The target, heat shock factor 2-binding protein-like: IVSLLLDLERKEQELEQLRMDCEHFKARLETVQADSRREKKEKLALRQQLNEAKQQLLQQAEYCTEMGAAACTLLWGVSSSEDVVKAILGGDKALKFFNITGQTMESFVKSLDGDVKELDSDENQFVFALAGIVTSKSFF

The starting minibinder: NKDMIIIYVFHALLGIYDGDTRGAREFIRLARQALDESDDSEEEREAARRMIDFADRLLRLAQ

The site was a largely helical surface, with a hydrophobic patch formed by the target's Trp76, Phe98, Met105, Val127, Phe128 and Ala131. Beside it lay Glu106, Lys110 and a loop running from Gly114 to Leu119. The 63-residue binder met it with helices 1 and 3; every residue numbered above 63 belongs to the target. All structures were computed models, and all outcomes were predictions drawn from them, not measurements.

## Mutant 1

Y17H, R50K and R57E altered the starting design, the initial baseline. The binder's Tyr17 had rested against the target's Trp76 and Phe128, Arg50 had adjoined Lys110, and Arg57 had touched Val116 and hydrogen-bonded to the Gly114 backbone. Relative to the baseline, predicted binding deteriorated sharply. No reliable pose emerged to show why.

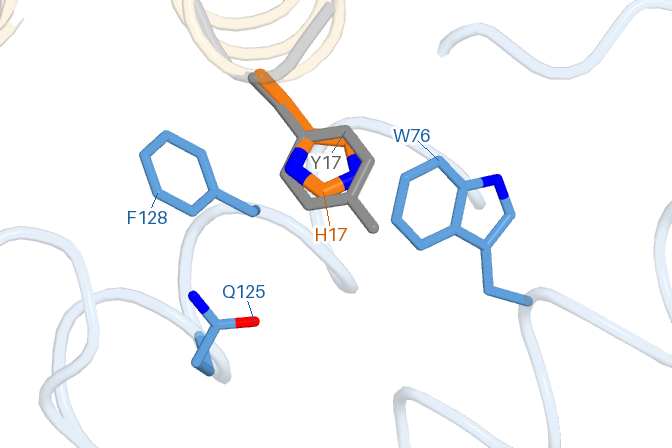
Y17H overlaid on the earlier pose, with the old side chain gray, the new one orange, and target Trp76, Gln125 and Phe128 blue. In every panel, a dashed line is a polar contact in that particular model; a bond that most other predictions lack is treated as absent in the text.

## Mutant 2

R50W and R57N replaced the same arginines, while F54I removed a ring seated among the target's Met105, Phe108, Val109, Leu112, Val116 and Val127. Given these substitutions, the binder was expected to bind far worse. It could not be placed with confidence, so an underfilled pocket was only a possible cause.

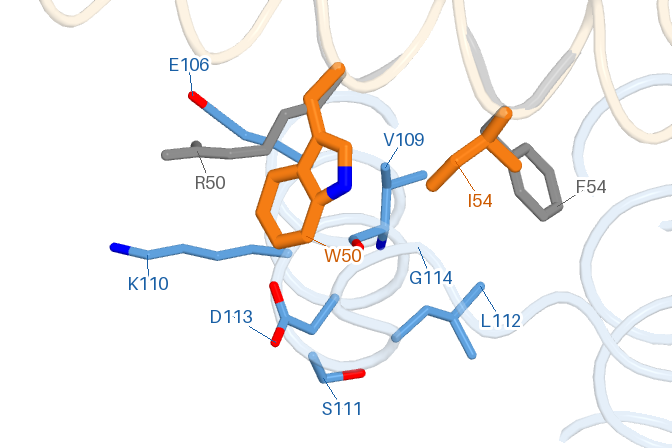
F54I and R50W overlaid on the earlier pose, near target Val109, Lys110 and Leu112.

## Mutant 3

Y17K, R50Q and F54V changed the binder's contacts with Trp76 and Phe128, with Lys110, and with the pocket around Val109, respectively. The modelled interaction was severely undermined. Again the pose was uncertain, although losing two aromatic rings plausibly contributed.

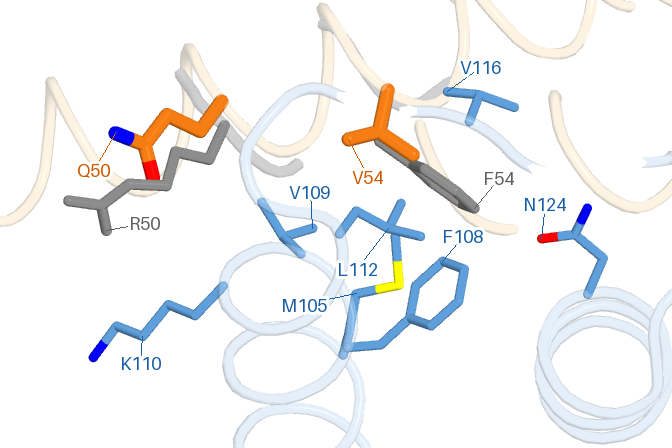
F54V and R50Q with target Met105, Val109, Lys110 and Val116.

## Mutant 4

F54Y added a hydroxyl to the binder's ring in that pocket. Versus the baseline, this mutant was predicted to be the stronger binder, and it became the new baseline. Tyr54 kept the hydrophobic contacts and formed a hydrogen bond to the target's Asn124, while Leu58 traded Asn124 for Leu119. Tyrosine probably suited an oily pocket with a polar rim.

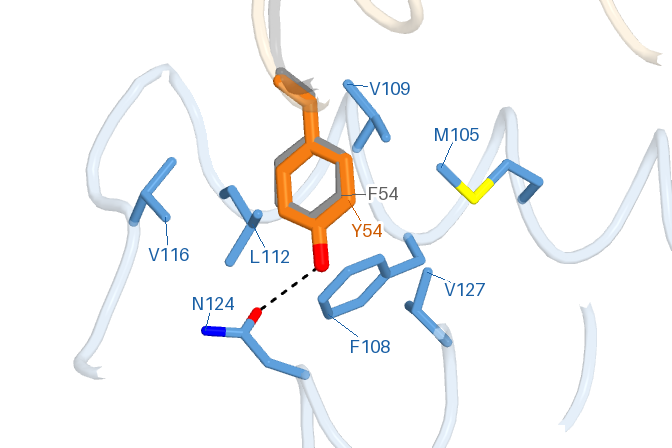
F54Y among target Met105, Val109, Leu112, Val116 and Asn124.

## Mutant 5

Y17H alone shrank the binder's ring against Trp76 and Phe128. With it in place, the binder roughly matched the baseline in predicted binding, and the substitution was not kept. His17 retained both partners, suggesting that a smaller ring sufficed and that the arginine substitutions had mattered in mutant 1.

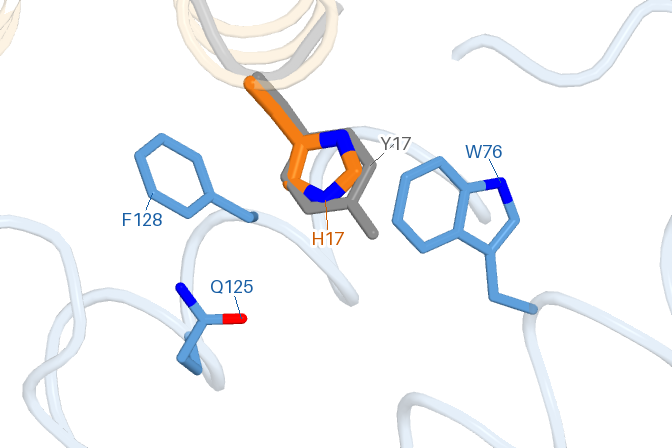
Y17H beside target Trp76, Gln125 and Phe128.

## Mutant 6

F10M and L14V joined Y17H on helix 1. The binder's Phe10 had contacted Met105, Leu130, Ala131 and Val134, and Leu14 had touched Trp76. In computed binding the mutant was superior to the baseline, and all three substitutions were carried forward.

Met10 exchanged Leu130 for Phe98, Val14 added Ala131 and Thr135, and His17 kept its aromatic partners. Leu13 gained Ala131, while Tyr54 lost Met105 and Phe108. Slimmer side chains may have let helix 1 settle more closely, though neither F10M nor L14V was tested alone.

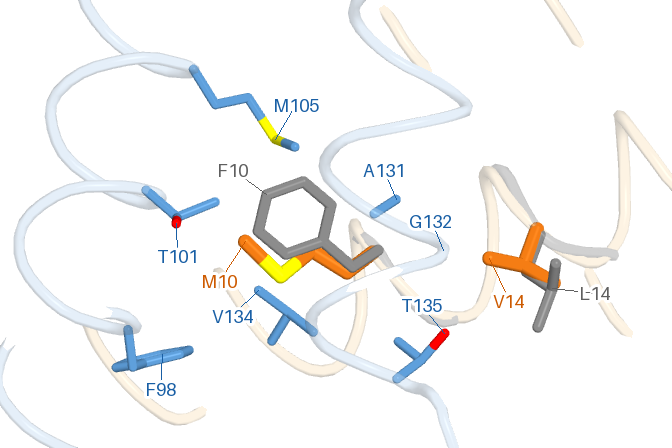
F10M and L14V with target Phe98, Met105, Ala131 and Thr135.

## Mutant 7

K2Y replaced the binder lysine that formed a salt bridge with Glu106. Predicted binding persisted essentially unchanged, and the baseline stood. Tyr2 only grazed Glu106, but the binder's Arg50 took up a salt bridge with it, perhaps compensating.

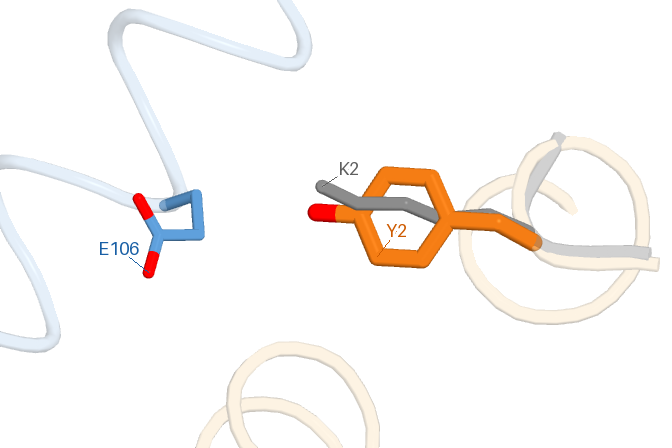
K2Y near target Glu106.

## Mutant 8

M10Y and V14F placed rings where the binder's Met10 had touched Phe98, Met105, Ala131 and Val134, and Val14 had touched Trp76, Ala131 and Thr135. So altered, the binder was expected to bind worse. Tyr10 traded Met105 for Leu130, Phe14 reached only Trp76 and Gly132, and Leu13 lost Met105 and Ala131. The combined bulk probably disturbed the seating of helix 1.

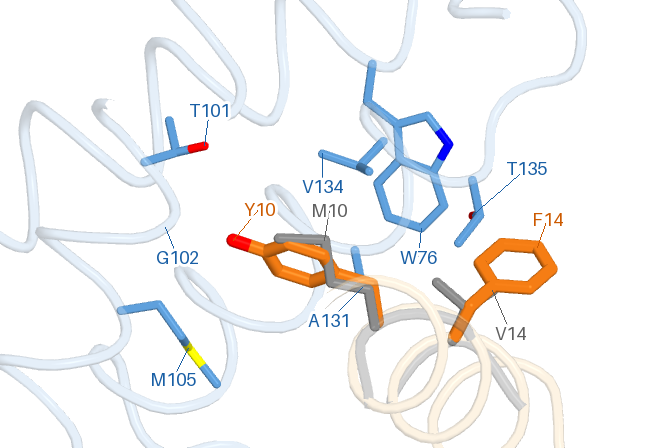
M10Y and V14F with target Trp76, Met105, Ala131 and Val134.

## Mutant 9

L13V, V14T and L58A came together. The binder's Leu13 had lain against Met105, Val127, Phe128 and Ala131, Val14 against Trp76, Ala131 and Thr135, and Leu58 against Val116, Leu119, Asn124 and Phe128. The predicted interaction was greatly weakened. Thr14 hydrogen-bonded to Thr135 and the Ala131 backbone, but Val13 lost Met105 and Val127, and Ala58 merely brushed Leu119. Lost packing apparently outweighed the new bonds.

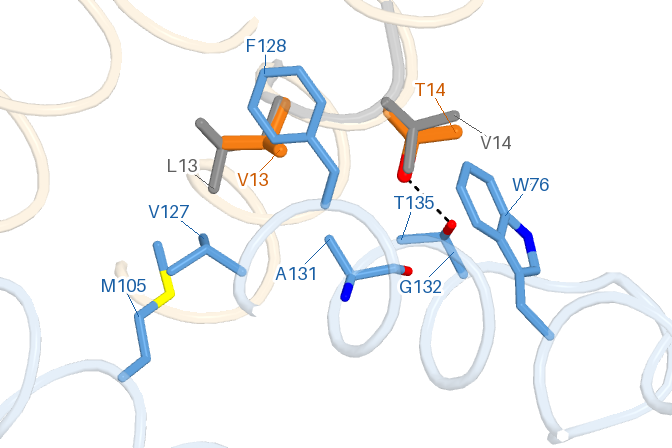
L13V and V14T with target Met105, Val127, Ala131 and Thr135.

## Mutant 10

M51L replaced a binder methionine lying against Met105 and Glu106. The mutant was predicted to be about as good a binder as the baseline, which was retained. Leu51 kept both contacts and added Val109, so either aliphatic shape seemed adequate.

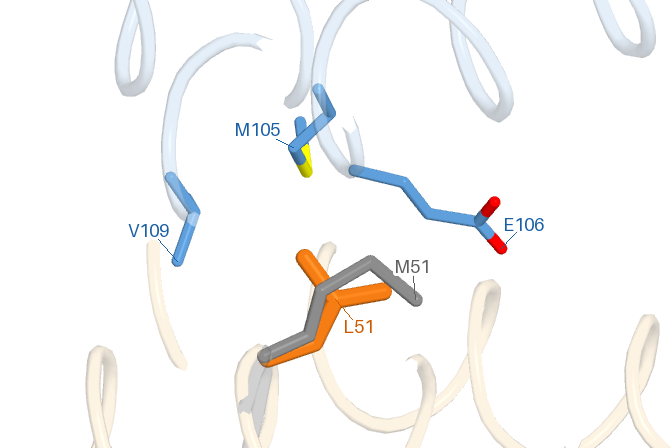
M51L beside target Met105, Glu106 and Val109.

## Mutant 11

L58A alone shortened the binder side chain that spanned Val116, Leu119, Asn124 and Phe128. With it in place, the binder fell far short of the baseline in predicted binding. Ala58 made only glancing contacts, probably leaving a gap between the target's loop and helix. This loss could explain much of mutant 9.

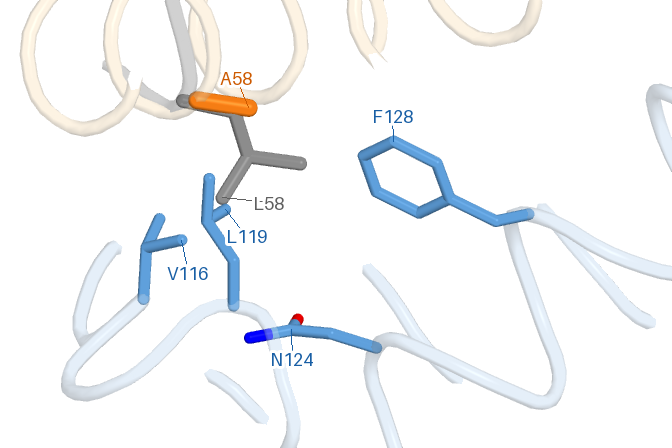
L58A with target Val116, Leu119, Asn124 and Phe128.

## Mutant 12

M10L, L61E and A62Y changed the binder's Met10, in the patch around Met105; Leu61, against Val116 and Leu119; and Ala62, scarcely reaching Leu119. Computed binding was on par with the baseline, and none was kept. Leu10 touched Thr101, Ala131 and Val134, and Glu61 had no lasting partner. Tyr62 lay against Glu118 and Leu119, hydrogen-bonding to the former. Gains and losses may have cancelled.

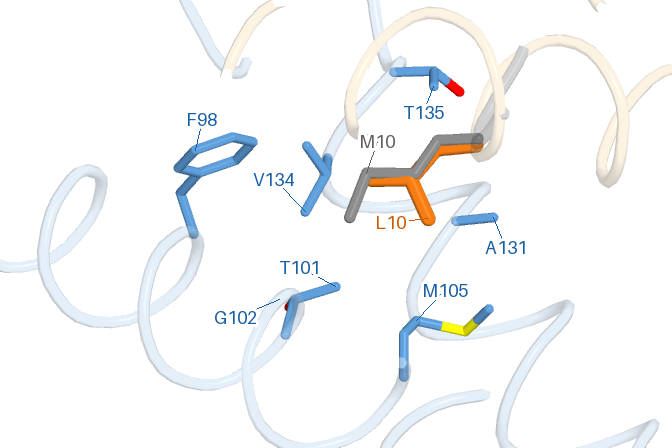
M10L with target Phe98, Thr101, Met105, Ala131 and Val134.

## Mutant 13

I6D and I16E replaced binder isoleucines resting on Phe98 and Phe128, respectively, while L13V shortened the leucine reaching Met105 and Val127. Predicted binding deteriorated steeply. Asp6 sat near the like-charged Glu106, Glu16 made no stable contact, and Val13 again lost Met105 and Val127. Repulsion and reduced hydrophobic packing were both plausible causes.

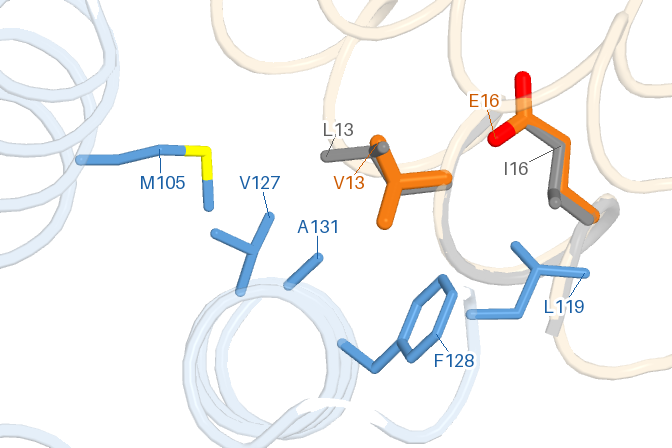
L13V and I16E with target Met105, Val127, Phe128 and Ala131.

## Mutant 14

L13Y enlarged the binder residue facing Met105, Val127, Phe128 and Ala131, and L61K replaced the leucine on Val116 and Leu119. Given both, the binder was expected to bind better, and it became the baseline.

Tyr13 kept all those partners except Phe128. Lys61 lay along Lys117 and formed a salt bridge with Glu118, while Tyr54 gained a hydrogen bond to the Lys117 backbone. Some packing was lost, including that of Val14 on Trp76. Polar anchoring of the loop may have helped, as may the larger ring; their effects were not separated.

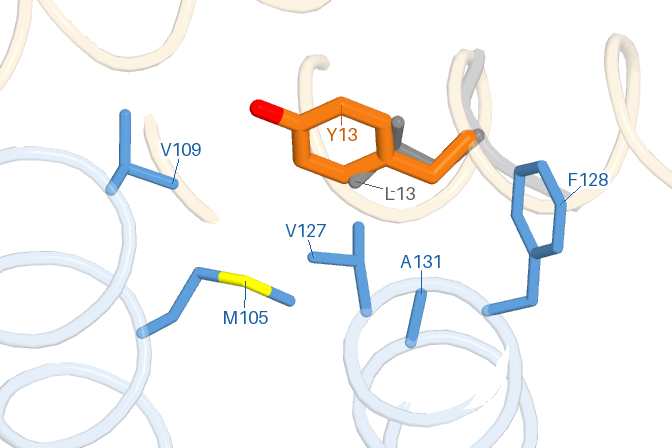
L13Y among target Met105, Val127, Phe128 and Ala131.

## Mutant 15

H11M, V14M and R50Q changed binder residues touching Thr135, Ala131 and Lys110, respectively. The modelled interaction was badly undermined. Met11 still touched Thr135, Met14 reached Trp76, Ala131, Gly132 and Thr135, and Gln50 skimmed Val109 and Lys110. With packing added and a like-charge pairing removed, the contacts offered no clear explanation.

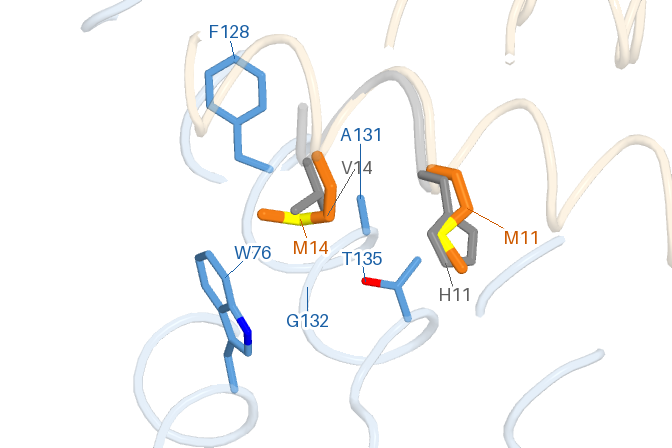
V14M and H11M with target Trp76, Ala131, Gly132 and Thr135.

## Mutant 16

H11L alone replaced the binder histidine beside Thr135. Versus the baseline, this was predicted to be a much weaker binder. Leu11 still touched Thr135, although distant Tyr54 lost its bond to the Lys117 backbone. Together with mutant 15, this suggested that histidine's polarity or shape mattered, for reasons the local contacts did not reveal.

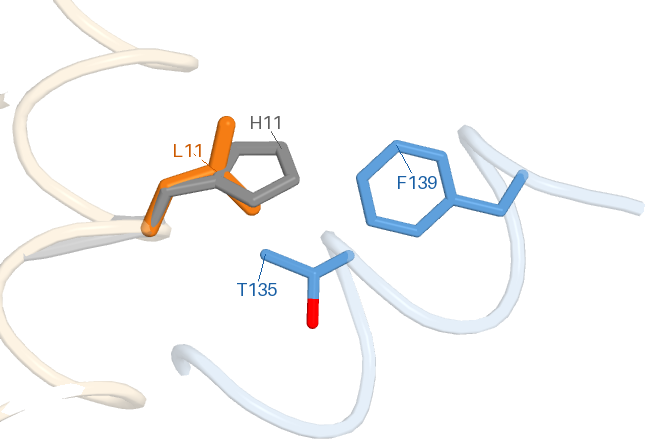
H11L near target Thr135 and Phe139.

## Mutant 17

H17N removed the binder's ring against Trp76 and Phe128, and L58I reshaped the leucine on Leu119, Asn124 and Phe128. With both in place, the binder greatly underperformed the baseline in predicted binding. Each new residue retained only Phe128, suggesting that neither had the reach to bridge its former partners.

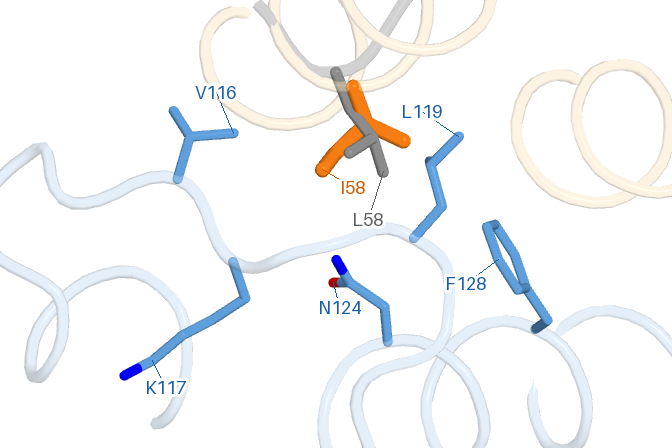
L58I with target Leu119, Asn124 and Phe128.

## What the predictions favored

The best design overall: NKDMIIIYVMHAYVGIHDGDTRGAREFIRLARQALDESDDSEEEREAARRMIDYADRLLRKAQ

It carried F10M, L13Y, L14V, Y17H, F54Y and L61K. Its interface was modelled with confidence, and its predicted binding was far better than that of the start.

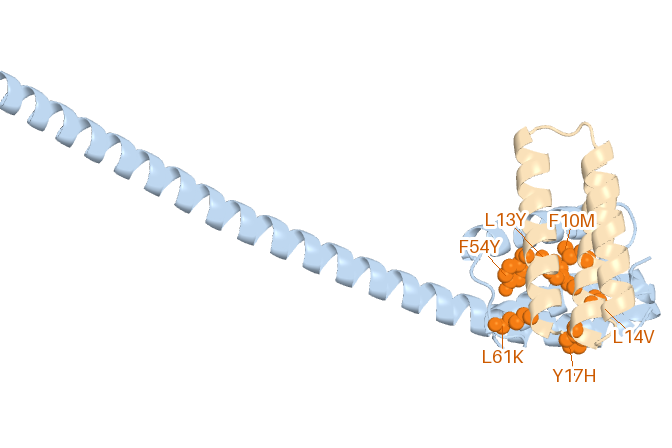
The final complex, with the target pale blue, the binder pale orange and the substituted side chains as orange spheres.

On binder helix 1, the predictions favored a close fit to the patch around the target's Met105 and Ala131: flexible Met10, compact Val14 and a large residue such as Tyr13. They also favored keeping His11 beside Thr135, hydrophobic residues at 6 and 16, and a tyrosine or histidine ring at 17 against Trp76 and Phe128. On helix 3, they favored Tyr54 for both packing and hydrogen bonding, Leu58 to span loop and helix, and, in company with Tyr13, a positive charge at 61 facing Glu118. Positions 2 and 51 tolerated the substitutions tried.

The clearest things to avoid were alanine at 58 and leucine at 11. Combined substitutions also argued, less directly, against acids at 6 and 16, paired rings at 10 and 14, valine at 13, small branched residues at 54, and the loss of Arg57.